Nanobody variants against 7,8-dihydroneopterin aldolase

The target is 7,8-dihydroneopterin aldolase from a Vulcanimicrobiota bacterium: MDRITLRGVRAYGRHGYAAAERERRQVFAIDLSAEIDLRGAASSDDLSQTMDYASLHARLVHVVASTSYALLERLAADLLDAVFDDRRVVSAELTLSKPGILDGATPSVTLERFNPRYEAP

The starting nanobody, numbered sequentially along its chain, is: QVQLQESGGGLVQTGGSLRLSCKASGRNFTVRPSAWSRQAPGKQREFVASISLDGLETYYSGSVKGRFTVSRDNAKETVYLQMNDLKPEDSAVYYCAARVAERIGGGIIKQTYWGRGTQVTVSS

Co-folded model of the target and the binder:
Amino acid sequence: MDRITLRGVRAYGRHGYAAAERERRQVFAIDLSAEIDLRGAASSDDLSQTMDYASLHARLVHVVASTSYALLERLAADLLDAVFDDRRVVSAELTLSKPGILDGATPSVTLERFNPRYEAP
Amino acid sequence: QVQLQESGGGLVQTGGSLRLSCKASGRNFTVRPSAWSRQAPGKQREFVASISLDGLETYYSGSVKGRFTVSRDNAKETVYLQMNDLKPEDSAVYYCAARVAERIGGGIIKQTYWGRGTQVTVSS
Repeated sequence: MDRITLRGVRAYGRHGYAAAERERRQVFAIDLSAEIDLRGAASSDDLSQTMDYASLHARLVHVVASTSYALLERLAADLLDAVFDDRRVVSAELTLSKPGILDGATPSVTLERFNPRYEAP
Repeated sequence: QVQLQESGGGLVQTGGSLRLSCKASGRNFTVRPSAWSRQAPGKQREFVASISLDGLETYYSGSVKGRFTVSRDNAKETVYLQMNDLKPEDSAVYYCAARVAERIGGGIIKQTYWGRGTQVTVSS
């Protein structure tokens, strides 16, 4: 199965378990790998046959900016839901992290799911 | 490498029930099936249901929600699909799926493997 990968997406938002964390913008990093059939795009050179990387990036950044959650797991689920708006996606794996926030260490969560809206093109 | 084996398909009347099962076998014993898809003749393959590895979260397509129930038995490494109130539009080959970790270059990625499928036919 072909895949699309976005690594190192940086997005800013107000998320965290402590209320003070939700009052300040923080940086988050997103890594995404999505299974999707790319054979149409590879043969046609047609953007409509693949995921538009710029549009996907913008949607992920928007989710981080426009929501406020206590748990990284909850934010990561919304990020996956945005990926799954594309019904051609079979499954995806998304890692959400707060770079260096723990004295240089980076806490992260990784969610992996089948797209419940999947329909083969 | 990974072999997924579905069973429990067959012919059933409208309004009837079937229970599908799927078991993983082969060299990768850490693989557990966790999802179902289907493909009717002349139609595209579509998602049906999935379940988390701990069994606590389930997901359904809109067309089957309320009629189908996915479950798992981790001791048997088996995933099930209970299909109730079956309709002719549910007729399809049903495939189970698992996500399998593969070593590629310097990293690990997960890929979806589907079984061979089991035929479900719902008559009027």

All structures and changes in binding described here are computed predictions, and none has been checked by experiment.

1. Swapping Thr112→Ser in the binder's CDR3 makes predicted binding much weaker than in the starting design. The threonine hydrogen-bonds to target Glu35 through both side chain and backbone, and packs against target Phe114. The variant has no reliable pose, so its contacts cannot be read. Serine keeps the hydroxyl but lacks the methyl group, which suggests that threonine's branched shape helps hold the hydroxyl in place.

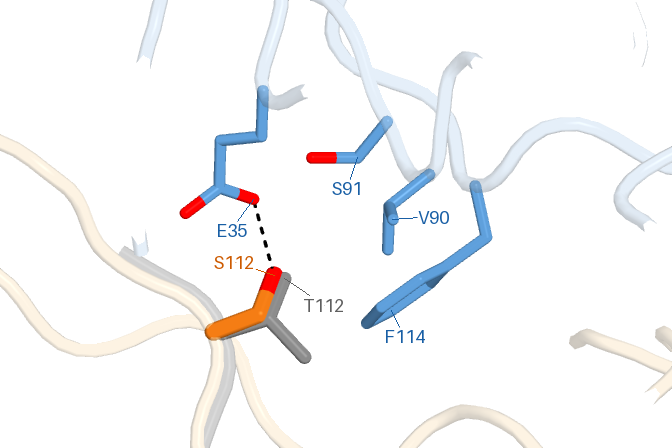
Thr112→Ser near target Glu35, Val90, Ser91 and Phe114, with the old side chain in gray, the new one in orange and target residues in blue. Each close-up shows one of several predicted models, with close polar atoms joined by dashes; the text counts only contacts that most of the models share.

2. With Tyr59→Arg in CDR2, the modelled interaction gets far weaker. The tyrosine lies against target Arg113 and hydrogen-bonds to it, and without it the binder finds no convincing placement. The likely cost is the loss of a ring that offers both a flat surface and a polar tip, perhaps made worse by setting one positive charge beside another.

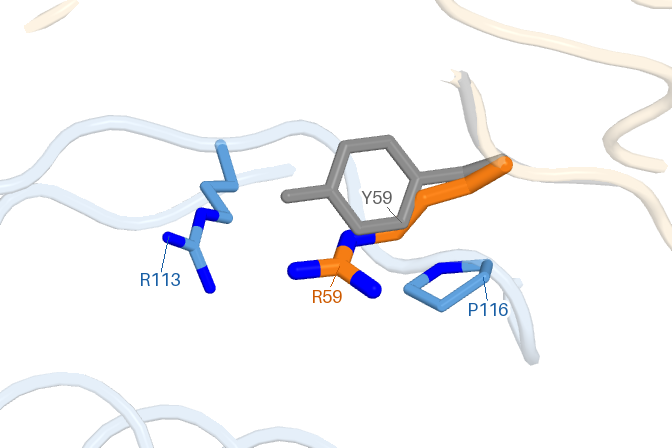
Tyr59→Arg, laid onto the earlier design's pose, with target Arg113 and Pro116.

3. The CDR3 swap Arg99→Tyr gives a much poorer predicted binder. Arg99 forms salt bridges with target Glu35 and Glu112, hydrogen-bonds to Ser91, and packs against Ser91, Glu112 and Phe114, although it also sits near the target's like-charged Arg3. The variant's pose is uncertain. Tyrosine can pack and donate a hydrogen bond, but it probably cannot stand in for a positive charge between acidic residues.

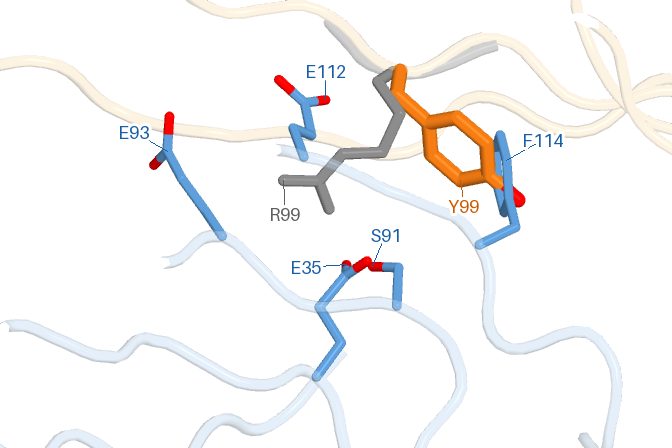
Arg99→Tyr, laid onto the earlier design's pose, with target Glu35, Ser91, Glu93, Glu112 and Phe114.

4. Predicted binding is weaker with Ile109→Trp, also in CDR3. The isoleucine rests against target Arg3. Tryptophan can in principle stack on an arginine, but no dependable pose emerges to show this, and the larger ring may simply fit this spot less well.

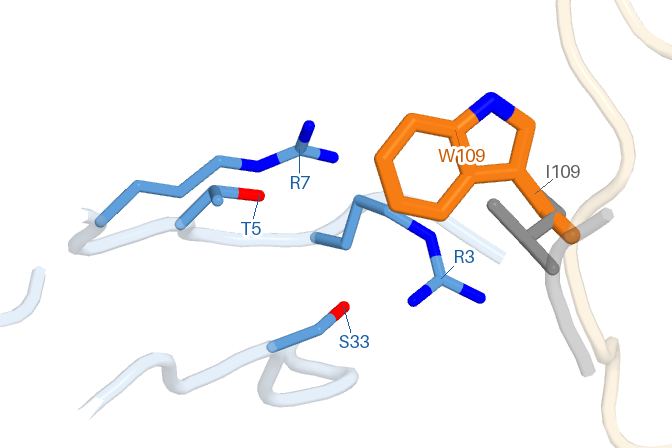
Ile109→Trp with target Arg3, Thr5, Arg7 and Ser33.

5. Arg99→Gln weakens the modelled interaction greatly. Glutamine is flexible and polar, but it is shorter than arginine and cannot form the salt bridges to target Glu35 and Glu112. The complex is again poorly defined. Since two quite different neutral residues fare alike here, charge and reach are probably what arginine contributes.

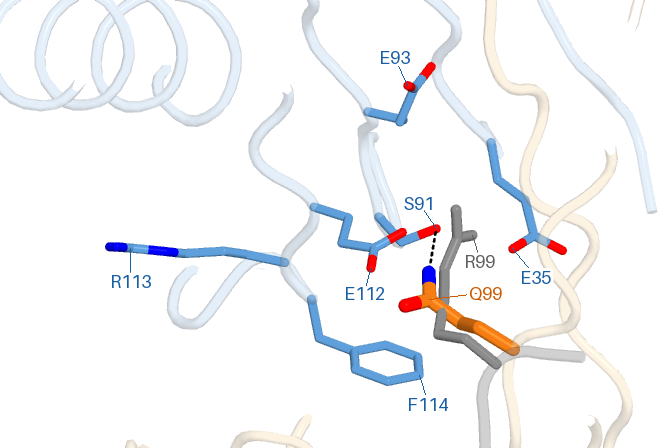
Arg99→Gln with target Glu35, Ser91, Glu93, Glu112, Arg113 and Phe114.

6. Pro33→Met in CDR1 yields a better predicted binder. The proline makes no consistent contact with the target, whereas methionine lies across target Glu112, Arg113 and Phe114. Its long, flexible side chain plausibly fills space along this strand that proline leaves empty. Two salt bridges also appear, from binder Arg32 to target Glu112 and from binder Lys110 to target Glu93. In exchange, binder Phe47 loses its contact with target Phe114, and binder Arg99 lets go of target Ser91. The gain may therefore reflect a resettling of the interface as well as the new packing. This variant becomes the running best.

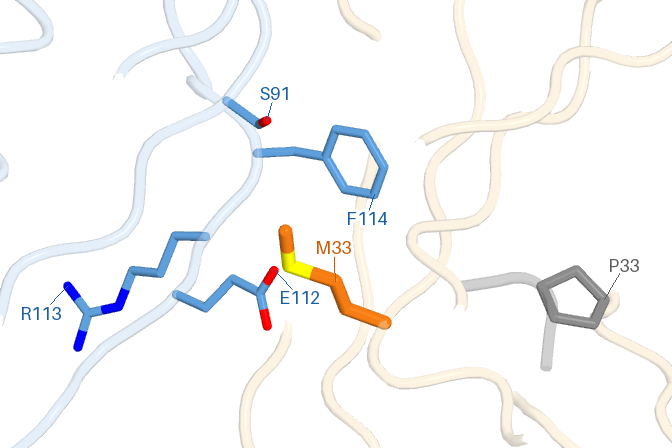
Pro33→Met, with the old binder laid onto the new pose, beside target Ser91, Glu112, Arg113 and Phe114.

7. Together, Ala35→Met in CDR1 and Ala97→Trp in CDR3 make predicted binding much stronger than in the running best. Both alanines already touch target Phe114. Met35 keeps that contact, and Trp97 keeps it while also reaching target Met1 and Val90. Elsewhere, the binder's framework Trp114 now packs on target Met1 and its Arg45 hydrogen-bonds to target Tyr118, while its Thr112 no longer packs on target Phe114. The larger side chains appear to cover a hydrophobic patch more fully than alanines can, but neither swap is tested alone, so the credit belongs to the pair. Both are carried forward, along with Met33, in the new running best.

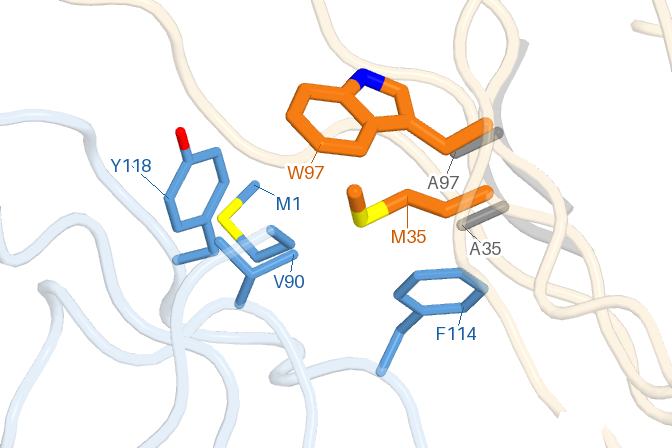
Ala35→Met and Ala97→Trp with target Met1, Val90, Phe114 and Tyr118.

8. Combining Tyr59→Glu with Arg99→Ile leaves the modelled interaction far weaker. In the running best, Tyr59 still packs and hydrogen-bonds with target Arg113, and Arg99 pairs with target Glu35 while leaning on Phe114. Glutamate might pair with Arg113 and isoleucine might pack on Phe114, but the variant adopts no clear pose. The ring and the positive charge are lost at once, so their effects cannot be separated.

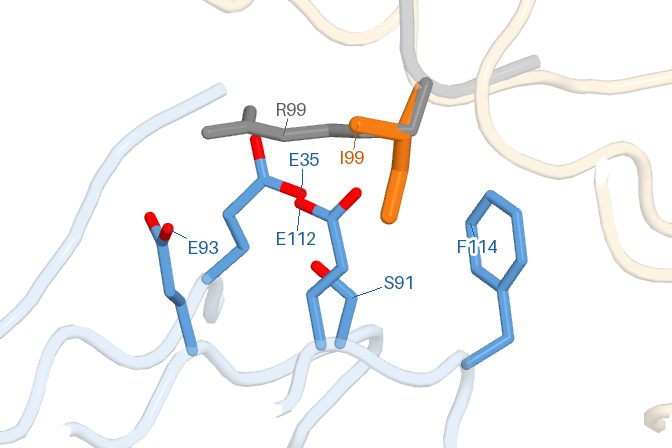
Arg99→Ile, laid onto the earlier design's pose, with target Glu35, Ser91, Glu93, Glu112 and Phe114.

9. Ser50→Thr in CDR2 makes a poorer predicted binder. Both side chains only graze target Phe114, so the local contact does not explain the result. The differences lie elsewhere: binder Tyr59 loses its hydrogen bond and packing with target Arg113, and binder Gln44 loses its hydrogen bond to the backbone of target Ala120. Binder Arg45 gains packing on target Tyr118, apparently too little to compensate. The added methyl may nudge its neighbours out of position.

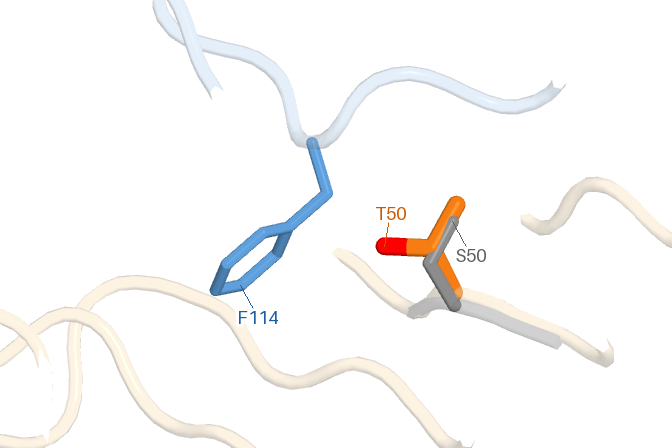
Ser50→Thr with target Phe114.

10. Predicted binding is far weaker when Ser50→Val is paired with Thr112→Asp. Ser50 has only a marginal contact with target Phe114, while Thr112 hydrogen-bonds to target Glu35, and the variant has no trustworthy placement. Aspartate would put a negative charge next to that glutamate, and valine brings a branch much like the threonine of variant 9. Either swap, or both, could be responsible.

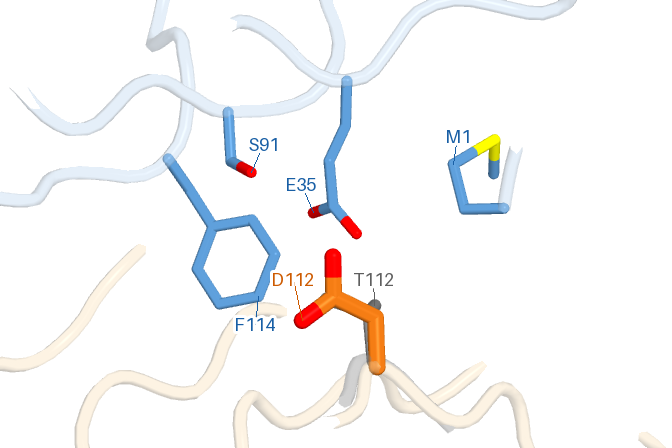
Thr112→Asp, laid onto the earlier design's pose, with target Met1, Glu35, Ser91 and Phe114.

11. Met35→Phe in CDR1 produces a much poorer predicted binder. The methionine packs against target Phe114, and although two aromatic rings can pair well, the model settles on no firm pose. A rigid ring may not fit a space that methionine can bend into, especially with binder Trp97 packing on the same target residue.

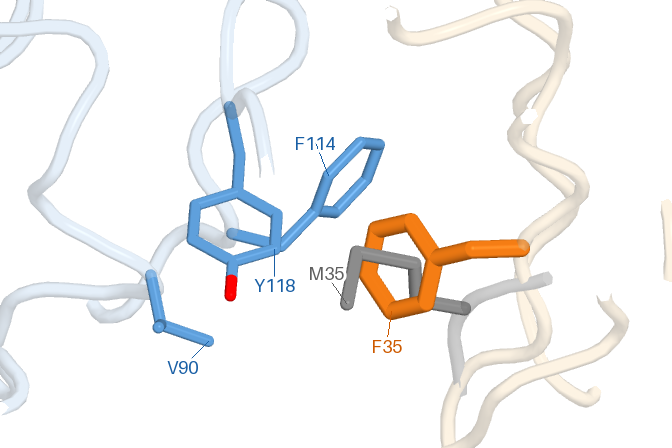
Met35→Phe with target Val90, Phe114 and Tyr118.

12. Thr112→Ser, now made in the running best, again leaves predicted binding much weaker. Here the threonine hydrogen-bonds to target Glu35 without packing on Phe114, yet serine still gives no reliable pose. Lost packing on Phe114 therefore cannot account for both serine results. A role for the branch in orienting the hydroxyl or steadying the backbone would fit both, though the contacts do not establish it.

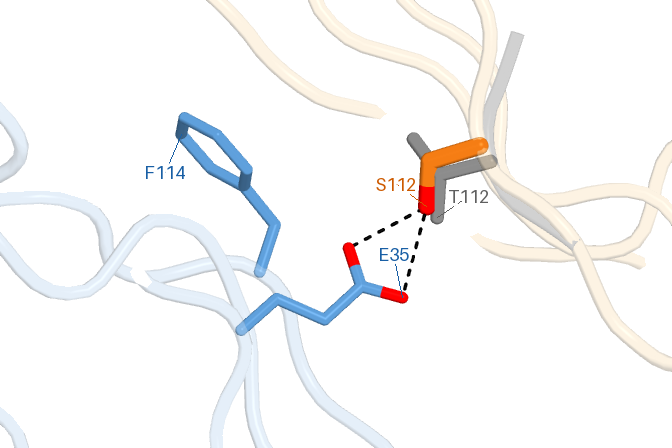
Thr112→Ser with target Glu35 and Phe114.

13. The modelled interaction gets much weaker with Tyr59→Gly in CDR2 and Lys110→Ala in CDR3. Glycine has no side chain to offer target Arg113, and alanine cannot replace the lysine's salt bridges to target Glu93 and Glu112. The binder's position becomes uncertain. Since the tyrosine goes at the same time, this variant does not show how much the lysine matters by itself.

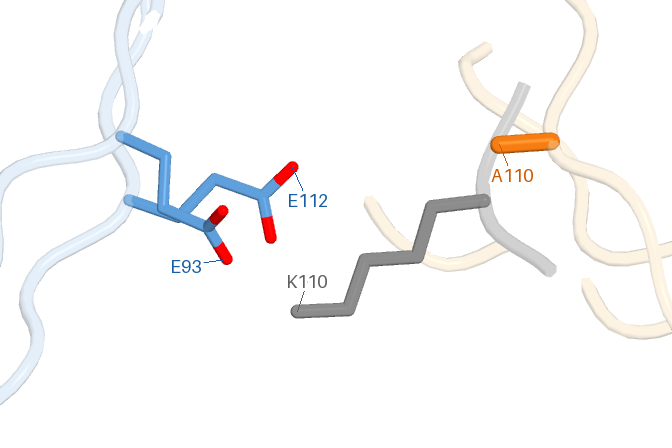
Lys110→Ala with target Glu93 and Glu112.

14. Thr112→Lys is a far poorer predicted binder than the running best. Lysine could in principle turn the hydrogen bond with target Glu35 into a salt bridge, but no well-defined complex results. Taken with the serine variants, this suggests that the position needs threonine's compact, branched shape, and that a complementary charge on a long chain is no substitute.

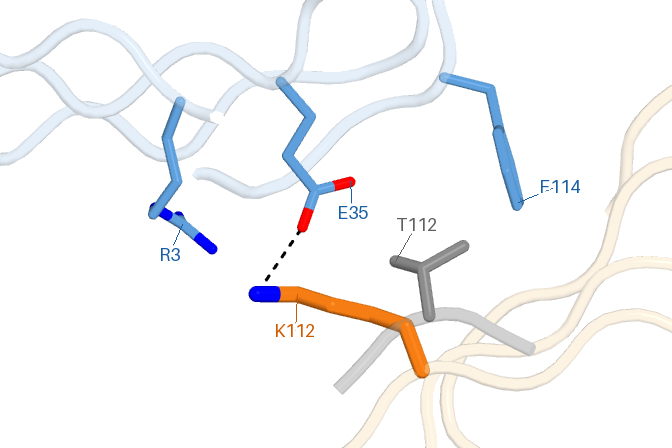
Thr112→Lys with target Arg3, Glu35 and Phe114.

15. After Met35→Ile, predicted binding is much weaker. Isoleucine is hydrophobic and close to methionine in size, yet the packing on target Phe114 gives way to an uncertain pose. It branches next to the backbone and reaches less far. As with phenylalanine, the likely problem is shape, with a slender, flexible chain fitting this space better.

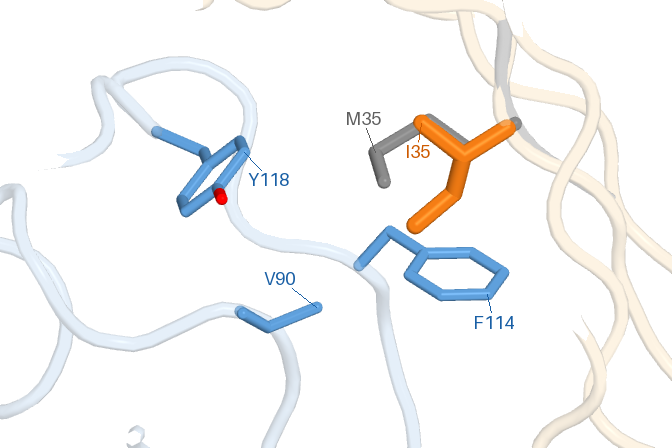
Met35→Ile, laid onto the earlier design's pose, with target Val90, Phe114 and Tyr118.

The best design overall is variant 7, which carries Pro33→Met, Ala35→Met and Ala97→Trp. It has a confidently modelled interface and is a much better predicted binder than the starting nanobody.

Its sequence is: QVQLQESGGGLVQTGGSLRLSCKASGRNFTVRMSMWSRQAPGKQREFVASISLDGLETYYSGSVKGRFTVSRDNAKETVYLQMNDLKPEDSAVYYCWARVAERIGGGIIKQTYWGRGTQVTVSS

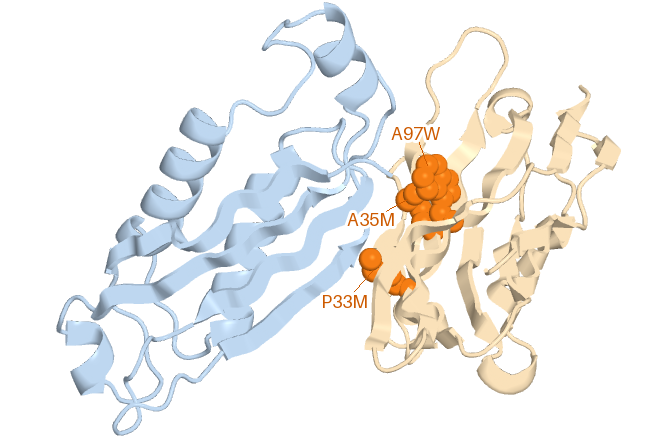
The whole final complex, with the target in pale blue, the binder in pale orange and the side chains that differ from the start as orange spheres.

For this target, the predictions favor hydrophobic packing centred on its Phe114. Binder Met33 lies along the strand from target Glu112 to Phe114. Flexible Met35 and broad Trp97, favored as a pair, also pack on Phe114, with Trp97 extending to target Met1 and Val90.

Around this core, the predictions favor positive side chains facing the target's acidic residues: binder Arg99 at Glu35, Arg32 at Glu112, and Lys110 at Glu93 and Glu112. Of these, only Arg99 is tested by single swaps. They also favor threonine at binder position 112 to hydrogen-bond with target Glu35, and tyrosine at binder position 59 against target Arg113. The framework's Gln44, Arg45 and Phe47 hold the target's tail from Asn115 to Ala120, partly through backbone hydrogen bonds, though no variant tests them.

The changes the predictions disfavor in the binder are a neutral residue at 99, loss of the tyrosine at 59, a ring or branched chain in place of Met35, added bulk at 50 or 109, and replacement of Thr112, even by serine.